The target was a PD-(D/E)XK endonuclease-like domain-containing protein from Bacillales.

Target sequence: MSTKVYSHSRLTTYEACMRMGFHKYVEGRPDPSGLPAIVGKIFHAAFNKVISDGHSPDDAVFASIYEQGGLPEGVRASDLIRMTEFTFRRVSAIQGEFADITSEVHLQLEVAPGIIVQAYLDLIIEDPANDEVLISDLKTSWAPFEAHTTKQLPLYGLLFKEMRGGFVPSSFRGMLIFSRHSNADSEIEFTEELLEETRQWVVELVGRIEAAGTDINNFPMTEDRRKCENCPFTTLCASGYVQGLPGDGVPKDDAEAVLIGQFILFQELALKRMKEGLKAHVKNTQKPIDLPMGQWDFKQSEPSPKIPVEVLRQFAEDHELNVDDVITADNKKVKEWIESDVTGFLKSQATYTSPRSTFSFTDRKEEKSDVSVFV

Starting minibinder sequence: MTREDVEKIYEDIKADMKEAFEEELEKSKDLLSEEDYEEYKKYMEDKINNTMKNSFERFLEEQEKK

Computed backbone of the complex, before any changes:
């Protein structure tokens, strides 16, 4: 068996969708870093300069932007400075007088026979006098989440335990620190039960990955549309769903209706992705895409005038015009006023449109998940 | 990376910081005392004119050591 080195992100990619893992890791298709990942890289480099080298947050951020090759479009350097400063203050408050801090710790250890896992731990905060260890991960995501919703920190706890020869500190915890939020930090205790559960999760998932081999047919596509929304390979999968569809688009039974329903959802994602790609291409080349029946291009609209209502009212009065020619009711506000009107007068004046049935897809109501944490 | 590449990055960061500073200063105009407003303005001007320049020069020196 060739020894493969796994990471949290590699494991969760396969867990989310075996086919996505196949495209990324077996075929090696490109998955270039998006803006969130670049922001995270700059922030982590800056924070490490503050902790390890004593740089000010400003200097650390500037240096890290140079090392990255520039400030990404849409990213404020002042935000990165605030995030770095804010995070440093919180870590300093956690550290206490006697704690040791180690940052950017690379661990690569065998967590089960033939299974090697690696990680870069952002912070390890140790208090040897009290046998306490806190492993912290610094998040730059906009949406905070609870530590217990992922295996990330438990996997780091497992790696730390294996690094220590299996010895568990008397206080052993993980913490997500959200650089964009003052009160969203989330803690988890690394119990022996949680660490063993995490080991079994790795063993089970790696077993599935290894058993699937290199044949795309052994890597099923997900049935959960939400896993596809940020997948870089959506166009590959959407074309793969065409088999089994009725040629006239009319289902003969419930099984075909399910296939059609799934096809529609995945195709909408693929078409959206391709349209955005075509838009970017036209923007870069500054040339439309000509088809026999028309073209794909940016259409310039005429600017719309904006005039304050009070000016329009005065002008209409001064010129004997009907201001109602330029003013319309906002239905959302009208509904709010009707609800607030205890007299019922507005409701008595209303005429209501007939209700209509619409055919649509409605997502099932689900608990908030860690899908948004793939940044 | 050339000196010219690093200088372009410096100018881009400086323009970004200046824009953010001007936005924040305008929002603060009616919220701060005259004394606090001038102190904040001086602090931000010092950051743009001195802290950023020193960071730029320090990075260039480290690149030249390579």
């Amino acid at each position: 068996m060739s020894t493969k080195v796994y990471s949290h992100s590699r494991l969760t990619t396969y867990e989310a969708c075996m086919r996505m893992g196949f495209h990324k890791y077996v075929e090696g298709r490109p998955d270039p870093s998006g803006l969130p990942a670049i922001v995270g890289k700059i922030f982590h480099a800056a924070f490490n300069k503050v902790i390890s080298d004593g740089h000010s947050p400003d200097d650390a951020v500037f240096a890290s932007i140079y090392e990255q090759g520039g400030l990404p479009e849409g990213v404020r350097a002042s935000d990165l400075i605030r995030m770095t400063e804010f995070t440093f203050r919180r870590v300093s408050a956690i550290q206490g007088e006697f704690a040791d801090i180690t940052s950017e710790v690379h661990l690569q250890l065998e967590v089960a026979p033939g299974i090697i896992v690696q990680a870069y731990l952002d912070l390890i905060i140790e208090d040897p006098a009290n046998d306490e260890v806190l492993i912290s991960d610094l998040k730059t995501s906009w949406a905070p989440f609870e530590a217990h919703t992922t295996k990330q920190l438990p996997l780091y706890g497992l790696l730390f335990k294996e690094m220590r020869g299996g010895f568990v500190p008397s206080s052993f915890r993980g913490m997500l620190i959200f650089s964009r939020h003052s009160n969203a930090d989330s803690e988890i205790e690394f119990t022996e039960e949680l660490l063993e559960e995490t080991r079994q999760w790795v063993v089970e998932l790696v077993g599935r990955i290894e058993a699937a081999g290199t044949d795309i047919n052994n890597f099923p596509m997900t049935e959960d549309r939400r896993k596809c929304e940020n997948c870089p390979f959506t166009t590959l999968c959407a074309s793969g769903y065409v088999q089994g569809l009725p040629g006239d688009g009319v289902p003969k039974d419930d099984a075909e209706a399910v296939l059609i329903g799934q096809f529609i959802l995945f195709q909408e994602l693929a078409l959206k992705r391709m349209k955005e790609g075509l838009k970017a291409h036209v923007k870069n080349t500054q040339k439309p895409i000509d088809l026999p029946m028309g073209q794909w291009d940016f259409k310039q609209s005429e600017p719309s005038p904006k005039i304050p209502v009070e000016v329009l009212r005065q002008f209409a009065e001064d010129h004997e015009l009907n201001v109602d020619d330029v003013i319309t009711a906002d239905n959302k506000k009208v509904k709010e006023w009707i609800e607030s009107d205890v007299t019922g007068f507005l409701k008595s004046q209303a005429t209501y449109t007939s209700p209509r049935s619409t055919f649509s897809f409605t997502d099932r109501k689900e608990e908030k998940s860690d899908v948004s944490v793939f940044v | 990376m050339t000196r010219e590449d690093v200088e372009k990055i410096y100018e881009d960061i400086k323009a970004d910081m200046k824009e953010a500073f001007e936005e924040e200063l305008e929002k603060s105009k009616d919220l701060l005392s005259e004394e606090d407003y001038e102190e904040y303005k001086k602090y931000m001007e010092d950051k743009i004119n001195n802290t950023m320049k020193n960071s730029f020069e320090r990075f260039l020196e480290e690149q030249e050591k390579k």

All structures and effects on binding described here are computed estimates, untested by experiment.

The first step put leucine in place of Ala20, on the binder's first helix. The variant was predicted to bind far worse than the starting design, which remained the incumbent. Alanine had rested against target Arg76. The variant could not be placed reliably, so one can only infer that a bulky hydrocarbon suited this charged neighbor poorly.

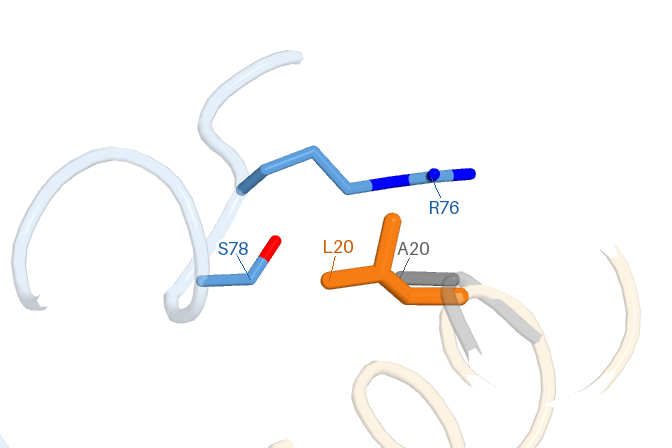
Leucine (orange) in place of Ala20 (gray), overlaid on the incumbent's pose, with target Arg76 and Ser78 in blue. These views use one predicted model apiece and draw its polar contacts as dashes; the text counts only contacts that most of the models share.

Valine in place of Ala20, with alanine in place of Arg58 on the second helix, greatly weakened predicted binding. No dependable pose emerged. Valine again added hydrocarbon near target Arg76, while alanine could not keep Arg58's salt bridge to target Asp59. Either might have been responsible.

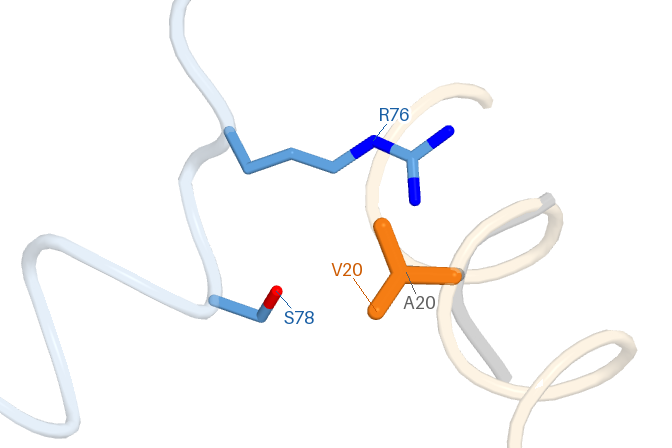
Valine in place of Ala20, overlaid on the incumbent's pose, with target Arg76 and Ser78.

Computationally, the binder carrying phenylalanine in place of Met52 and lysine in place of Arg58 bound much less favorably than the incumbent. Met52 had packed against target Phe62, and Arg58 had paired with target Asp59. Although hydrophobicity and charge were preserved, the variant's placement was uncertain, suggesting that side-chain shape mattered too.

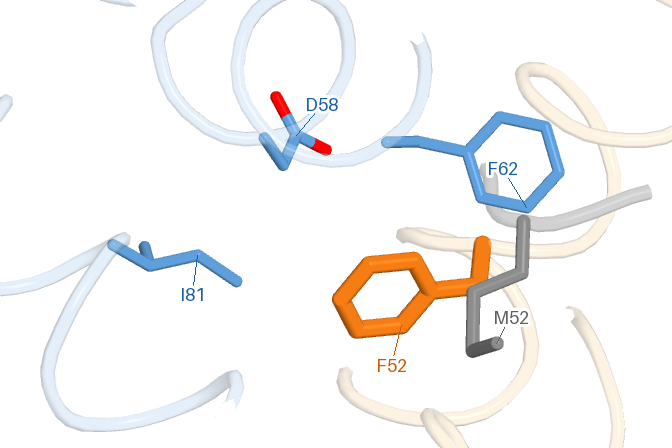
Phenylalanine in place of Met52, with target Asp58, Phe62 and Ile81.

Introduced into the incumbent, glutamine in place of Ile9 and methionine in place of Phe59 produced a large predicted loss in binding. The original residues, one on each helix, had both touched target Tyr66, with Ile9 also reaching target Gly69 and Gly70. Packing around the tyrosine may have suffered, but there was no trustworthy pose to confirm it.

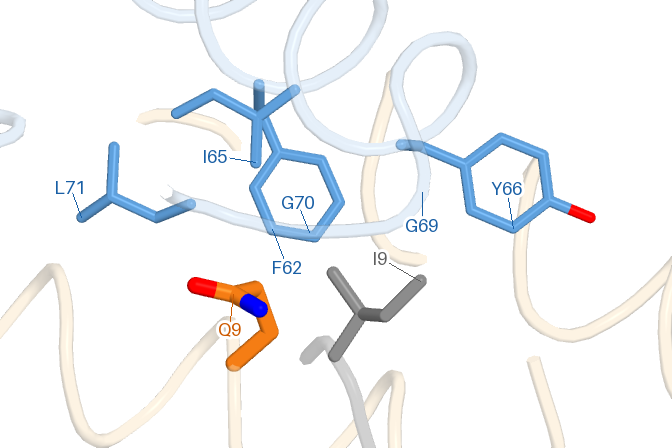
Glutamine in place of Ile9, with target residues including Tyr66, Gly69 and Gly70.

With valine in place of both Ile9 and Phe59, the modeled interface bound worse. Val9 kept target Tyr66 and Gly70 but lost Gly69, and Val59 left Tyr66 for target Ala63. Binder Tyr10 and Ile13 also lost Tyr66, and binder Lys47 lost its salt bridge to target Asp58. New contacts elsewhere, including with target Phe62, apparently did not compensate.

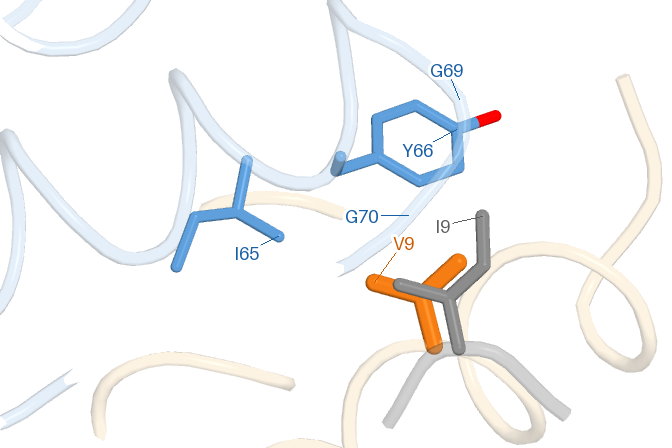
Valine in place of Ile9, with target Ile65, Tyr66, Gly69 and Gly70.

Phenylalanine in place of Ile9, together with leucine in place of Met17, sharply weakened computed binding. Met17, on the first helix, had lain against target Ala77, Ser78 and Ile81. A ring at binder position 9 might have crowded target Tyr66, but no reliable complex emerged, and the two effects could not be separated.

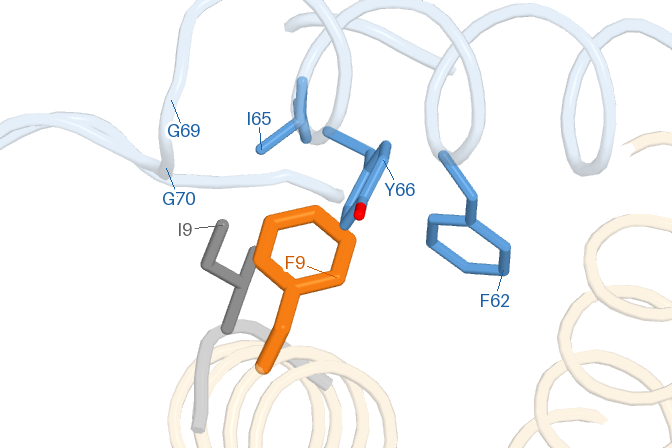
Phenylalanine in place of Ile9, with target Phe62, Ile65, Tyr66, Gly69 and Gly70.

In the next step, a binder with arginine in place of Tyr10 and phenylalanine in place of Met17 was computed to bind far less favorably than the incumbent. Its pose was unresolved. Possible causes were losing an aromatic partner for target Tyr66 or forcing a rigid ring against target Ala77 and Ile81.

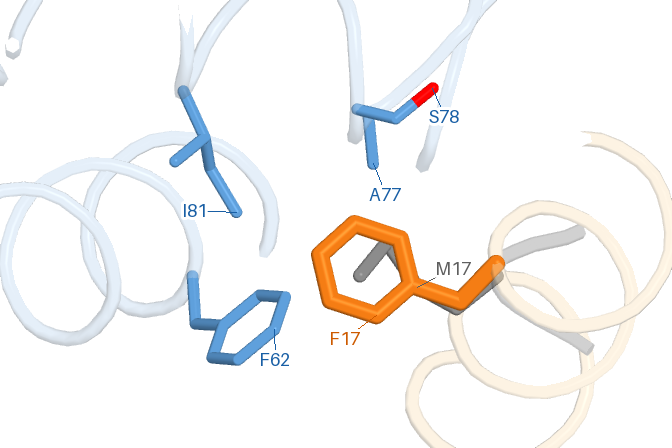
Phenylalanine in place of Met17, with target Phe62, Ala77, Ser78 and Ile81.

Putting methionine in place of Tyr10 and tyrosine in place of Glu19 brought a large loss in predicted binding. These first-helix mutations removed a ring that had touched target Tyr66 and a charge that had paired with target Arg76. Both losses could have mattered, though the new contacts could not be established.

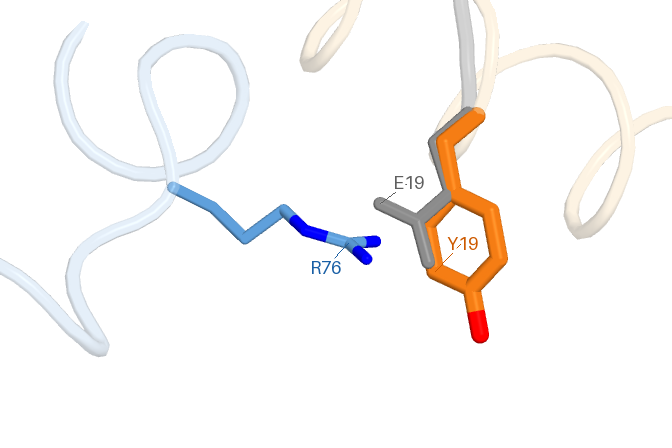
Tyrosine in place of Glu19, overlaid on the incumbent's pose, with target Arg76.

For the variant with methionine in place of Ile13, predicted binding was worse. Isoleucine had sat against target Phe62, Ile65 and Tyr66; methionine kept the first two and traded Tyr66 for target Ala77. Other contacts appeared, but binder Tyr10 lost target Tyr66 and binder Met52 lost target Phe62. The branched, less flexible isoleucine probably fitted this hydrophobic patch better.

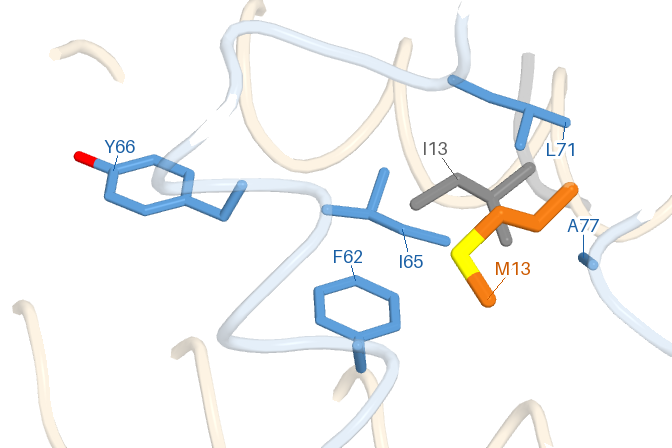
Methionine in place of Ile13, with target Phe62, Ile65, Tyr66, Leu71 and Ala77.

Histidine in place of Ser55 and asparagine in place of Arg58 were predicted to weaken binding greatly. Ser55 had touched target Phe62 and hydrogen-bonded to target Asp59, which was also Arg58's partner. The variant had no convincing pose, perhaps because both links to that aspartate were disturbed at once.

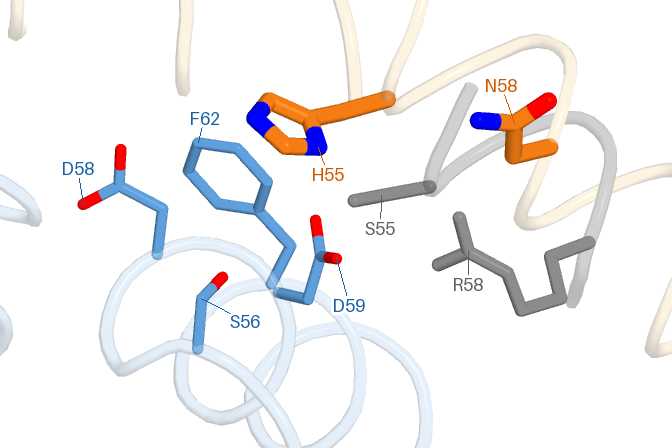
Histidine in place of Ser55 and asparagine in place of Arg58, with target Ser56, Asp58, Asp59 and Phe62.

Computationally, the binder carrying glutamate in place of Asp16 and histidine in place of Phe59 bound less favorably than the incumbent, still the starting design. Asp16 had touched target Leu71, formed a salt bridge with target Arg76 and hydrogen-bonded to the backbone of target Ala77. Glu16 merely leaned on Arg76, and binder Glu19 lost its bridge to that arginine, while His59 still met target Tyr66. The longer acid may have been misaligned, although histidine could also have contributed.

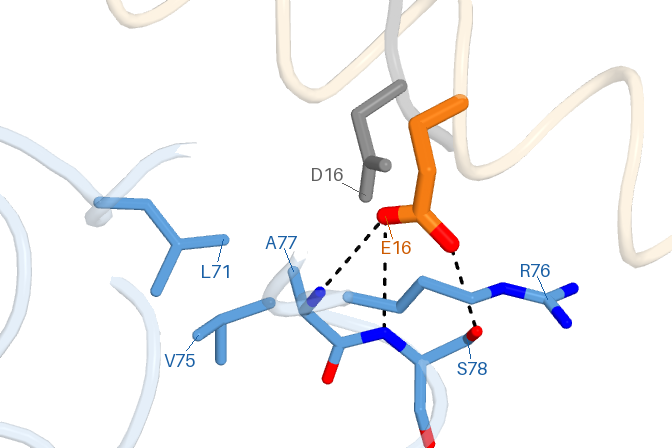
Glutamate in place of Asp16, with target residues including Leu71, Arg76 and Ala77.

Introduced into the incumbent, valine in place of Ile9 and aspartate in place of Ala20 produced a predicted gain in binding, and both were carried forward. Asp20 added a salt bridge to target Arg76 and a hydrogen bond to target Ser78, which the leucine and valine side chains tried there could not offer. Val9 lay against target Phe62 and Tyr66, and binder Val6 and Tyr10 gained contact with Phe62. The polar pairing was a plausible explanation, but neither mutation was tested alone.

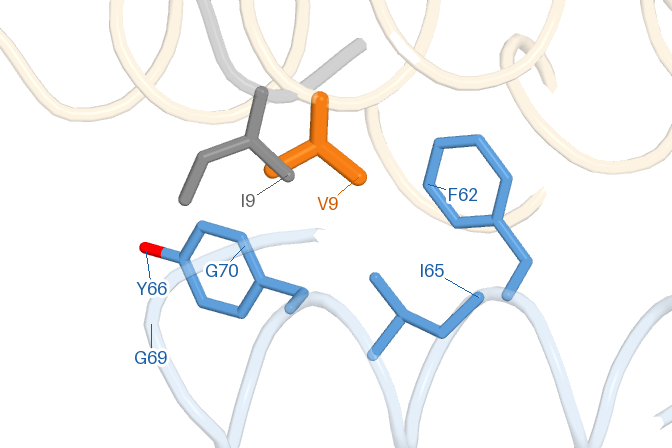
Valine in place of Ile9, with target Phe62, Ile65, Tyr66, Gly69 and Gly70.

With lysine in place of Asp5, the interface was predicted to bind better, and this variant became the incumbent. Old and new side chains alike, near the start of the first helix, only grazed target Tyr66. The contacts did not explain why reversing the charge helped.

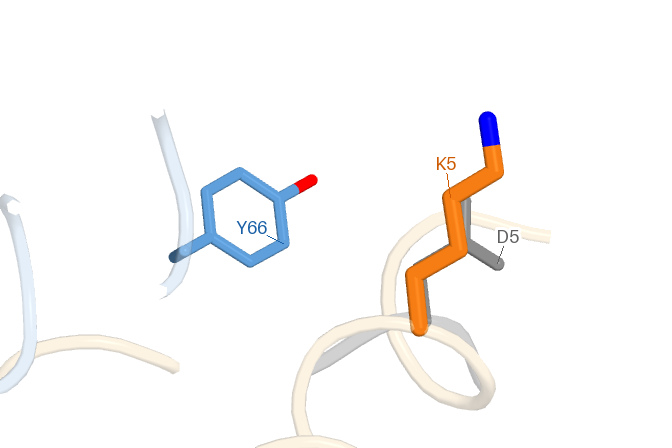
Lysine in place of Asp5, with target Tyr66.

Serine in place of Asp16 and leucine in place of Met17 strengthened predicted binding, and both were kept. Serine preserved the hydrogen bond to the backbone of target Ala77 but gave up the salt bridge to target Arg76, as did binder Glu19 and Glu23. Met17 had by now only brushed target Ala77 and Ile81, whereas leucine packed against both and against target Ser78. Binder Asp20 also gained a hydrogen bond to the Ser78 backbone. A closer fit may have outweighed the lost bridges. Leucine had fared badly alongside binder Phe9, a reminder that a paired result cannot settle one mutation's worth.

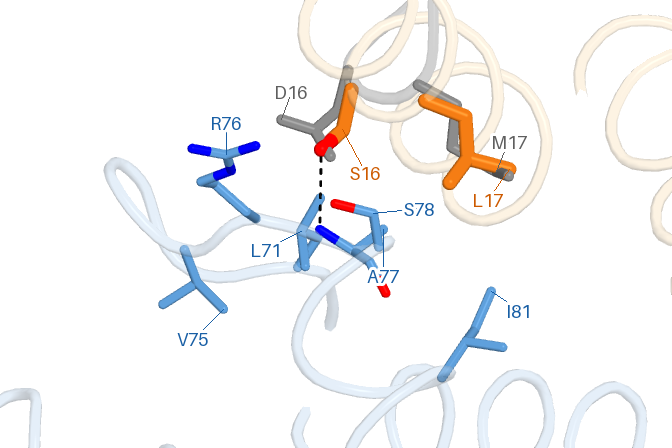
Serine in place of Asp16 and leucine in place of Met17, with target residues including Arg76, Ala77, Ser78 and Ile81.

The binder carrying valine in place of Phe59 and glutamate in place of Gln63 was computed to bind far less favorably than the incumbent, and was not kept. Val59 touched the same target residues as phenylalanine (Phe62, Ala63 and Tyr66), and Glu63 hydrogen-bonded to Tyr66, which glutamine had scarcely reached. Despite some gains elsewhere, binder Val9 lost target Phe62, binder Leu17 lost target Ile81, and binder Asp20 lost its bond to the target Ser78 backbone. These second-helix mutations may have unsettled the first helix.

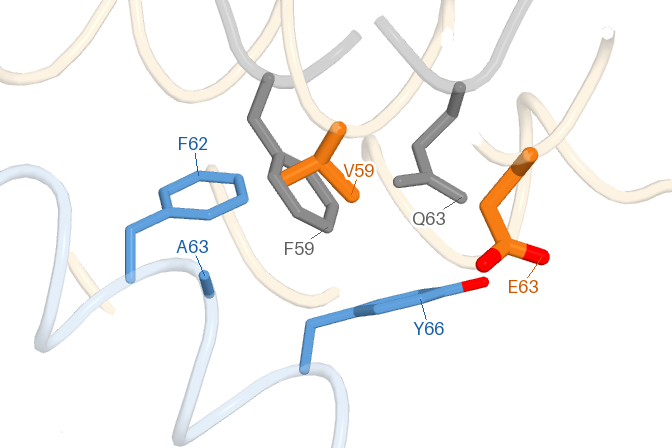
Valine in place of Phe59 and glutamate in place of Gln63, with target Phe62, Ala63 and Tyr66.

The best design overall therefore carried Lys5, Val9, Ser16, Leu17 and Asp20. Its interface was modeled with confidence, and it was predicted to bind far better than the starting design.

Final sequence: MTREKVEKVYEDIKASLKEDFEEELEKSKDLLSEEDYEEYKKYMEDKINNTMKNSFERFLEEQEKK

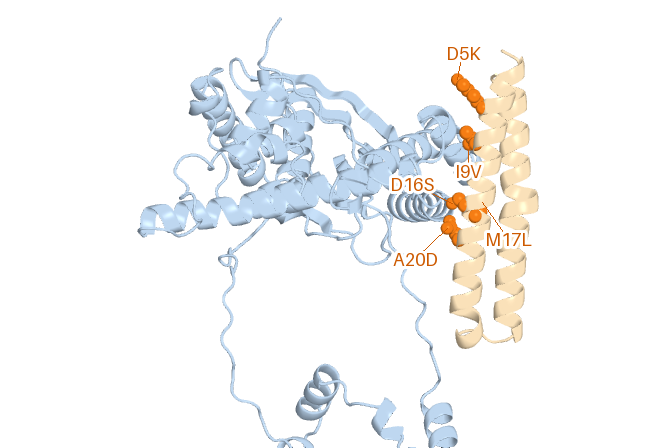
The final complex, with the target pale blue, the binder pale orange and the mutated side chains as orange spheres.

For this target, the predictions favored hydrophobic cover over its Phe62, Ile65 and Tyr66, supplied by branched side chains at binder positions 6, 9 and 13 and aromatic rings at 10, 56 and 59. Along target Arg76 to Ile81, they favored a small hydrogen-bonding residue at binder position 16, leucine at 17 and aspartate at 20, although each arrived as part of a pair. Lysine was preferred to aspartate at position 5, for unclear reasons. The best model also matched the target's charges: binder Glu24 met target Arg76 and Arg82, binder Lys47 met target Asp58 and Glu85, and binder Ser55 and Arg58 met target Asp59.

The predictions argued most directly against leucine at binder position 20 and methionine at 13. Less certainly, because the mutations came in pairs, they disfavored glutamine or phenylalanine at 9, glutamate at 16, phenylalanine at 17 or 52, and replacing the binder's Tyr10, Ser55, Arg58 or Phe59.